The site on this target, a bacterial BFN domain-containing protein, poses a mixed chemical problem. Leucines, prolines and glycines offer nonpolar surface and exposed backbone, but acidic side chains lie among them, so a binder has to cover the greasy parts without stranding a charge. Every structure and binding outcome here is computed, with nothing measured experimentally.

Target sequence: MAVRIRIELLGPDGRCLRTAAILNGGFEVPGPHLLLPRSCAERLLGAYRTHAVRQVLDAAGGSAEFWAVDLPVGGCVTTDDRKGPLVEFRVLVSEGDSELLVSDSGIDALGVRIESFEPGRWRFDGETRVRPTEAAEYW

Starting minibinder, 81 residues: NEEYSDVKARVRVKDEDNTLWITLTKNGRFVVAVLSKEGMGVVARFPADSPDYDDKLEDIIERFPEMEDDIRAAVDKLLAQ

Structure prediction before any mutation:
């Protein structure tokens, strides 16, 4: 079961959006990274490919190609009552994925912990309040 | 409406509490965003050739006075692109 949070995102030219992102996607790239579907990246970053190089990364089920984008994204978890810590993410763009994924170190930097997978539950670090997973949002 | 454009170049400036992203877009606008523990957002957006350019720049510096030299160096570097 995917555990999703609501994330608020800001691109370097001032574009912003809120969407769902998967915490437990097995996205193990070192450092805080955000994997964006292509359409999400276009909306948030515009014409990002002039800032990007192809990369091949090991993923579940074999190697996958991504665009490693030299444009950052700012992000924080947002809920009806608060926002989490701000993270500066490095960006990978996938043409084969329809949901955002947060890297393992990105989960830590966002200040959240996964409590359960079925049903999906999570909490902010330092809080006892357990929160439900967000609904999926596809791009 | 050309509110948004593609990134031409950018400079990151920071102090102990704040990070600023100073971006020059391909359509010739500066976009200045702040990232801090209190949140993130755009604090200024103006054409690089604006008649009130100096006033806009001074407004940013007044808000982030510890970064004045870095902000001025960043916009100069971006305009030299």
């Amino acid at each position: 079961m995917a555990v999703r949070i609501r994330i608020e995102l800001l691109g370097p030219d001032g574009r912003c959006l809120r969407t769902a992102a998967i915490l437990n996607g097995g996205f193990e790239v070192p450092g805080p990274h955000l994997l964006l579907p292509r359409s999400c990246a276009e909306r948030l970053l515009g014409a990002y490919r002039t800032h990007a190089v192809r990369q091949v990364l090991d993923a579940a089920g074999g190697s996958a190609e991504f665009w490693a984008v030299d444009l950052p994204v700012g992000g924080c978890v947002t809920t009806d009552d608060r926002k989490g810590p701000l993270v500066e993410f490095r960006v990978l763009v996938s043409e084969g994925d329809s949901e955002l994924l947060v890297s393992d170190s990105g989960i830590d930097a966002l200040g959240v912990r996964i409590e359960s997978f079925e049903p999906g539950r999570w909490r902010f670090d330092g809080e006892t309040r357990v929160r439900p997973t967000e609904a999926a949002e596809y791009w | 409406n050309e509110e948004y454009s593609d990134v031409k170049a950018r400079v990151r400036v920071k102090d102990e509490d704040n990070t600023l992203w100073i971006t020059l877009t391909k359509n010739g606008r500066f976009v200045v965003a702040v990232l801090s523990k209190e949140g993130m957002g755009v604090v200024a957006r103006f054409p690089a050739d604006s008649p009130d350019y100096d006033d806009k720049l001074e407004d940013i510096i007044e808000r982030f006075p510890e970064m004045e030299d870095d902000i001025r160096a960043a916009v100069d570097k971006l305009l030299a692109q």

R10Y/D59E is predicted to strengthen binding relative to the start. The binder's Arg10, on its first strand, forms a salt bridge and a backbone hydrogen bond with the target's Asp70 and touches Pro72. Tyr10 gives up the polar links and lies against Leu71 and Pro72, while binder Val7 and Thr23 gain contact with target Asp13. Helix position 59 makes no lasting contact either way, so nonpolar packing at position 10 is the likelier cause. This becomes the best design so far.

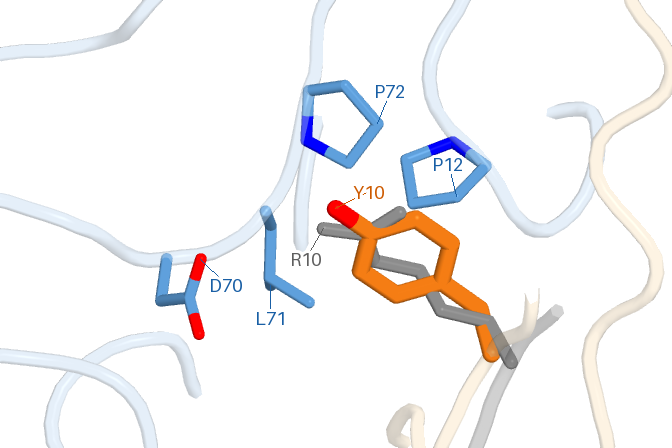
R10Y near target Asp70, Leu71 and Pro72, with the old side chain gray, the new one orange and target residues blue. Dashes in these pictures mark polar contacts in a single prediction; some don't hold up in repeat predictions, and the text doesn't count them.

With S5W/T23Y, the change is predicted to be strongly deleterious, and no reliable complex emerges. The binder's loop residue Ser5 only grazes target Asp13 and Arg15, whereas its Thr23, on the second strand, hydrogen-bonds to the backbone of Pro12. Either aromatic ring could crowd this region, so neither can be singled out.

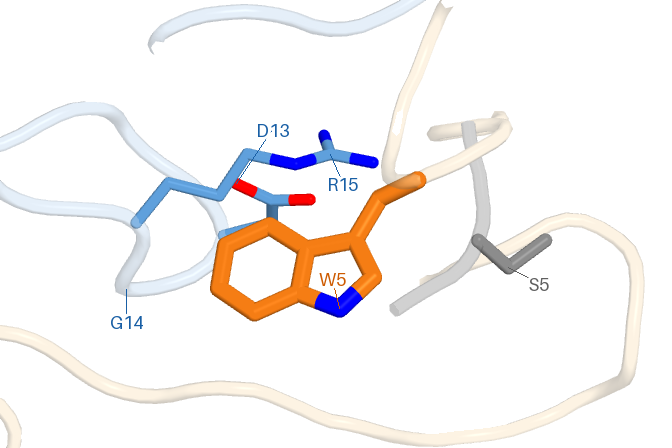
S5W overlaid on the earlier pose, near target Asp13, Gly14 and Arg15.

A33L/L35M is predicted to weaken binding. On the binder's third strand, Leu33 reaches target Leu10 and Pro12, and Met35 adds Gly74 to the existing contacts with Leu86 and Glu88. However, binder Trp21 loses target Gly11, and binder Val42 loses Gly14. The longer side chains may displace their neighbors' packing.

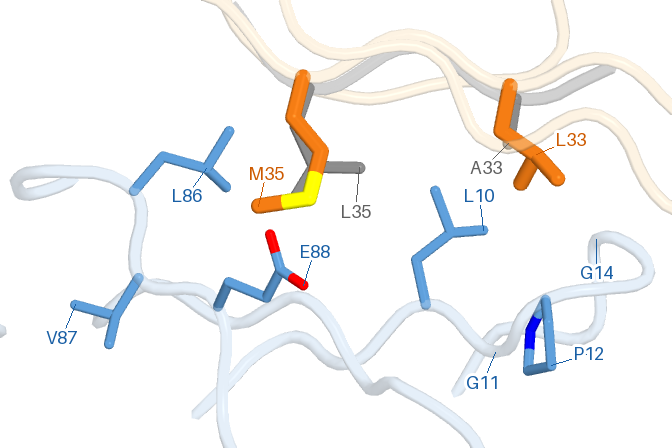
L35M and A33L with target Leu10, Pro12, Leu86 and Glu88.

S5G/R63E is predicted to be beneficial. Binder Gly5 hardly meets the target, and helix position 63 has no persistent contact before or after. Nearby, though, binder Asp6 gains a salt bridge to target Arg15, despite also approaching the like-charged Asp13, and binder Val7 reaches Pro12. Glycine may let the loop settle differently, although R63E could contribute. Both mutations join R10Y/D59E in the best design so far.

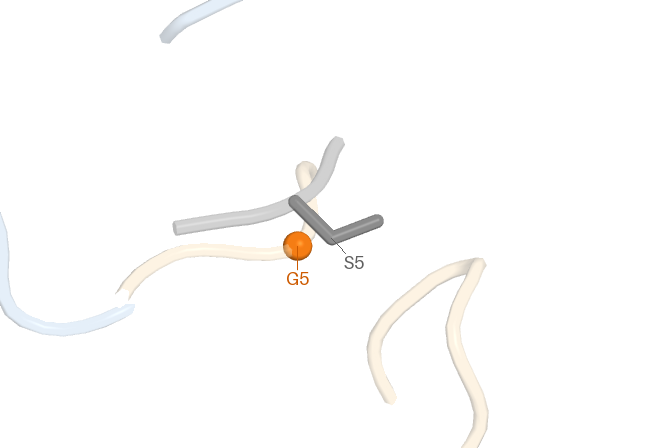
S5G, with no target residue near enough to be drawn.

A large loss of binding is predicted for D6H/K26L, which yields no trustworthy pose. It removes the binder's Asp6, which pairs with target Arg15 and hydrogen-bonds to the Ala47 backbone, and its Lys26, which hydrogen-bonds to Thr50. These polar loop contacts may help position the binder, but their separate worth is unclear.

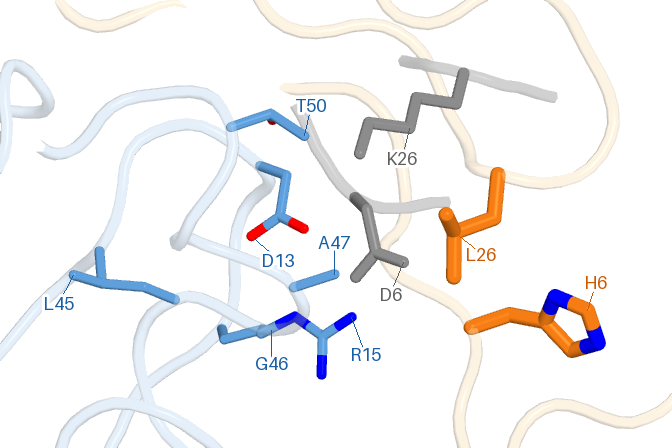
D6H and K26L overlaid on the earlier pose, near target Arg15, Ala47 and Thr50.

V42H/R45Y is predicted to be deleterious. On the binder's fourth strand, His42 keeps valine's contact with target Gly14, adds Leu10, and hydrogen-bonds to the Gly11 and Gly14 backbone. Tyr45 loses arginine's faint touch on Asp13 and Gly14. The contacts, richer on balance, do not explain the outcome.

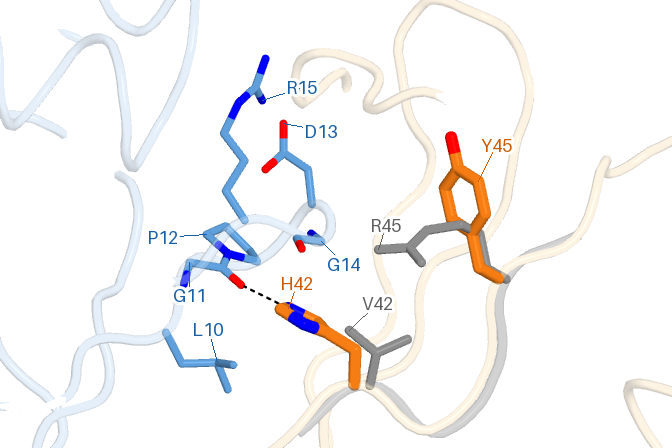
V42H and R45Y beside the target stretch from Leu10 to Arg15.

D6E/A33M is also predicted to weaken binding. Binder Glu6 keeps the charge and reaches target Thr50, but loses the Arg15 salt bridge and the Ala47 hydrogen bond. Binder Met33 spreads over target Leu10, Pro12, Asp13 and Gly14, while the binder's Tyr4, Val7 and Trp21 each lose some packing. Trp21 has now lost Gly11 with both larger residues at position 33, which suggests crowding.

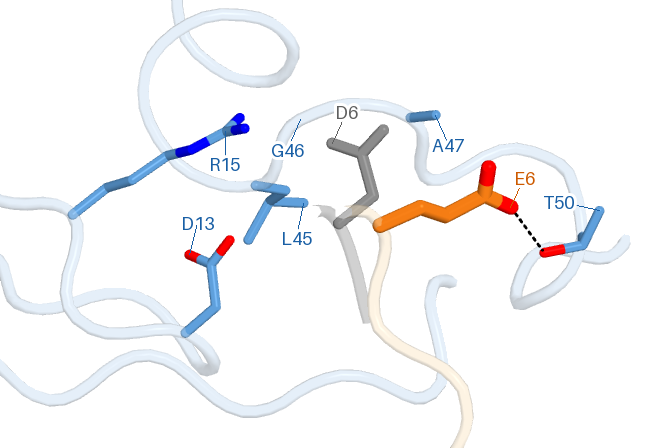
D6E near target Arg15, Ala47 and Thr50.

For Y4W/R12W, the prediction is much weaker binding. The binder's Tyr4 rests on target Gly14 and Arg15, but Trp4 only brushes Asp13. Binder Trp12 cannot replace arginine's salt bridge to target Glu88, and binder Lys14 takes it over. The Lys26 hydrogen bond to target Thr50 also disappears. Neither tryptophan appears to find useful surface to cover.

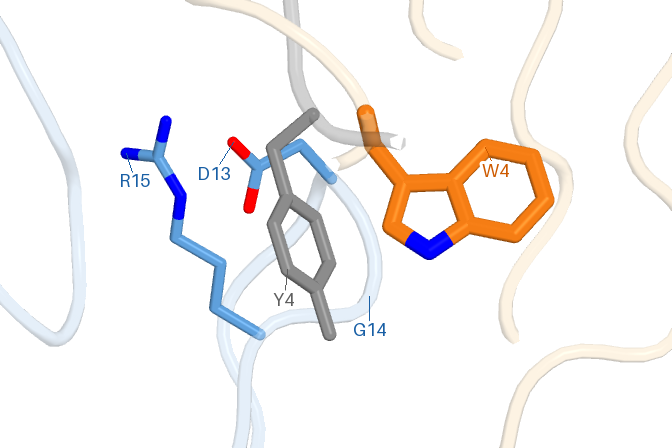
Y4W near target Asp13, Gly14 and Arg15.

Y10R/E59D, which reverses the first pair of mutations, is predicted to be deleterious. Binder Arg10 regains its links to target Asp70 but leaves Leu71, and binder Thr23 and Lys26 lose contact with Asp13 and Thr50, respectively. Position 59 again stays off the target. A salt bridge that must compete with water is plausibly worth less here than nonpolar packing.

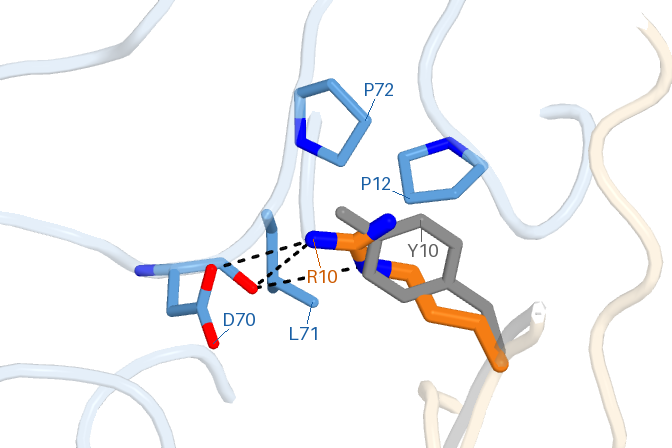
Y10R near target Asp70, Leu71 and Pro72.

W21Y/V42N is predicted to weaken binding severely, leaving no dependable complex. The binder's Trp21, on the second strand, spans target Gly11, Pro12, Pro72, Val73 and Glu88, an area tyrosine's smaller ring probably cannot cover. Asn42 also puts a polar amide where valine meets target Gly14, so the cause may be shared.

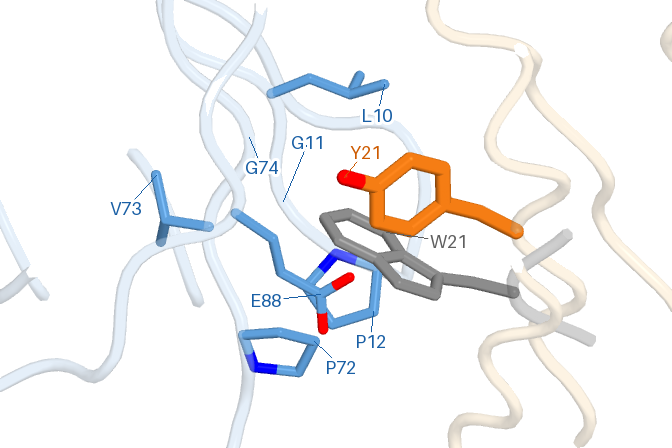
W21Y overlaid on the earlier pose, among target Gly11, Pro12, Pro72, Val73 and Glu88.

M40A/V42T is predicted to be highly deleterious, again without a credible pose. The binder's Met40, on the fourth strand, lies across target Glu8, Leu9, Leu10, Gly74, Gly75 and Leu86. Glycines leave room for a long, flexible side chain to approach the backbone, and alanine presumably leaves that space empty. Thr42 keeps valine's shape but adds polarity, at an unknown cost.

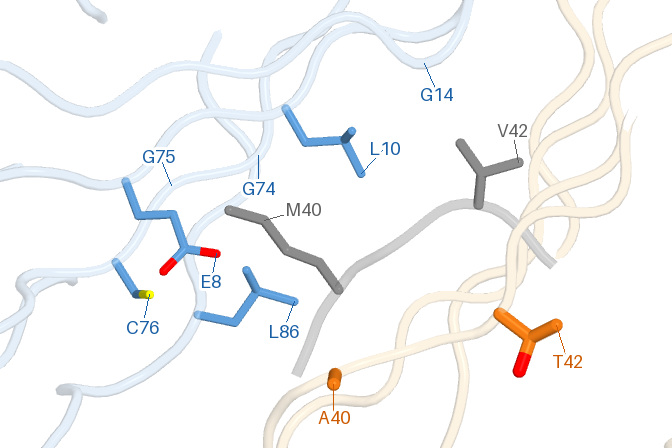
M40A and V42T overlaid on the earlier pose, near target Leu10, Gly14, Gly74, Gly75 and Leu86.

Y10L/G41A is predicted to be neutral and is not carried forward. Binder Leu10 keeps target Pro72 and trades Leu71 for Pro12, while position 41 only skims the target's Leu10 either way. Binder Trp21 gains a hydrogen bond to Glu88 and Arg12 gains packing, but Thr23 and Val42 lose some. Position 10 seems to need nonpolar surface more than an aromatic ring.

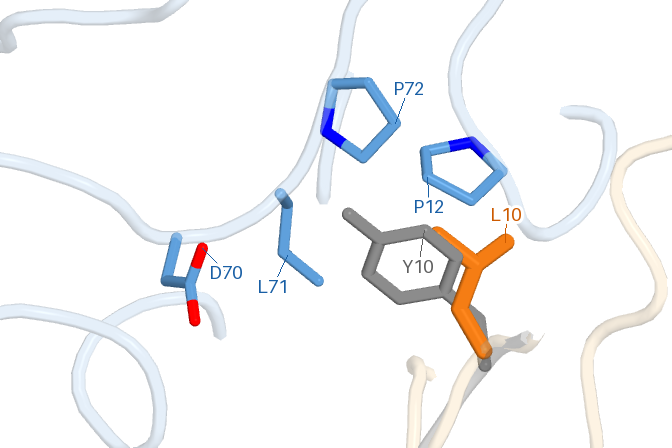
Y10L near target Pro12, Leu71 and Pro72.

Binding is predicted to weaken sharply with G5K/T23A, and no convincing pose is found. Binder Ala23 lacks the hydroxyl that can bond to the target's Pro12 backbone, and Lys5 removes glycine's freedom from the loop. Both variants that replace Thr23 fare badly, but both also enlarge position 5, so the effects remain entangled.

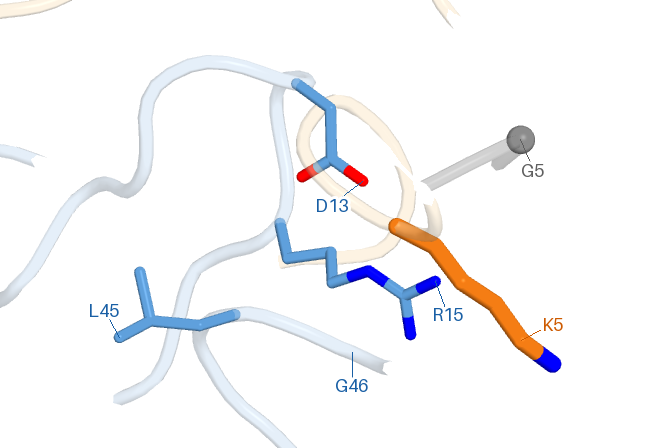
G5K overlaid on the earlier pose, near target Asp13, Arg15, Leu45 and Gly46.

M40G/V42A is predicted to be very deleterious, with no well-defined complex. It strips away the binder side chains covering the target's Leu10, Leu86 and Gly14. Glycine may also destabilize the binder's strand.

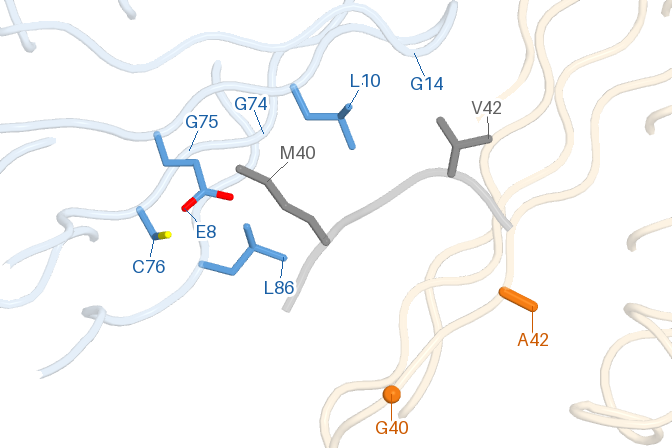
M40G and V42A overlaid on the earlier pose, near target Leu10, Gly14, Gly74 and Leu86.

Y10L/M40Y is predicted to weaken binding greatly. Binder Leu10 sits on target Pro12 and Pro72 as it does in the neutral variant, which points to M40Y as the cause. Tyr40 hydrogen-bonds to target Glu8, keeps Leu10 and Leu86 and reaches Cys76, but loses Leu9, Gly74 and Gly75. A rigid ring apparently cannot follow this surface as methionine does.

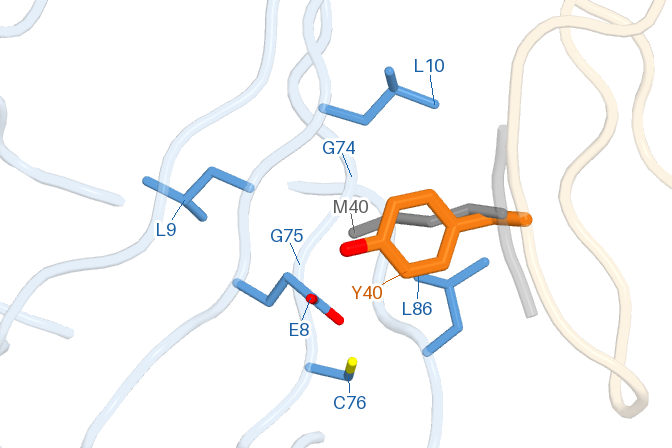
M40Y among target Glu8, Leu10, Gly74, Gly75, Cys76 and Leu86.

R12V/M40E is predicted to be deleterious. Binder Val12 gives up the salt bridge to target Glu88, which binder Lys14 again picks up. Of methionine's packing, Glu40 retains only target Leu86, and it sits near the like-charged Glu8 while pairing with Lys83. That pairing and glutamate's methionine-like length may explain why the loss is milder than in the other variants at position 40.

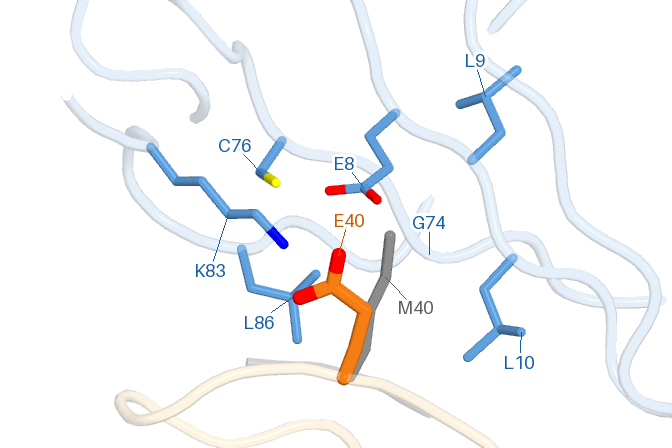
M40E near target Glu8, Lys83 and Leu86.

The best design overall carries S5G/R10Y/D59E/R63E. It has a confidently modelled interface and is predicted to bind far more strongly than the start.

Final sequence: NEEYGDVKAYVRVKDEDNTLWITLTKNGRFVVAVLSKEGMGVVARFPADSPDYDDKLEEIIEEFPEMEDDIRAAVDKLLAQ

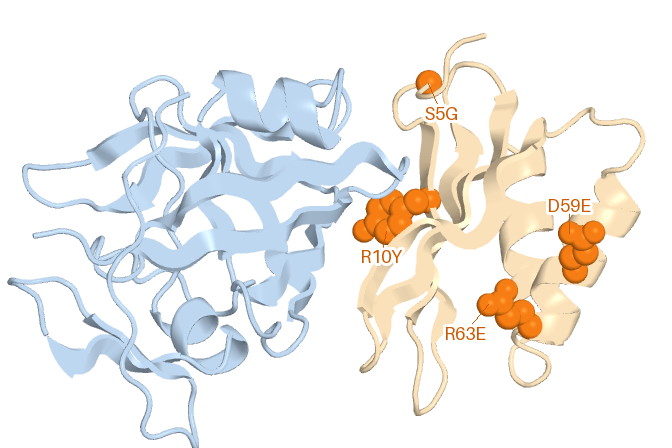
The final complex, with the target pale blue, the binder pale orange and side chains that differ from the start as orange spheres.

The predictions favor a binder with a nonpolar core of contacts: flexible Met40 over the target's Leu10, Gly74, Gly75 and Leu86, broad Trp21 across Pro12 and Pro72, tyrosine or leucine at position 10 against Pro72, and compact Val42 on Gly14. Around these, they favor binder Thr23 at the Pro12 backbone, Arg12 at Glu88, Lys26 at Thr50, and a loop in which Tyr4 and Asp6 meet Arg15, with glycine between them.

They disfavor shrinking, stiffening or charging the side chain at binder position 40, adding bulk at positions 4, 5 or 33, and trading the packing at position 10 for a salt bridge. Since the mutations come in pairs, most of these single-position preferences are inferences. Extra contacts alone are a poor guide, particularly when neighboring residues lose theirs.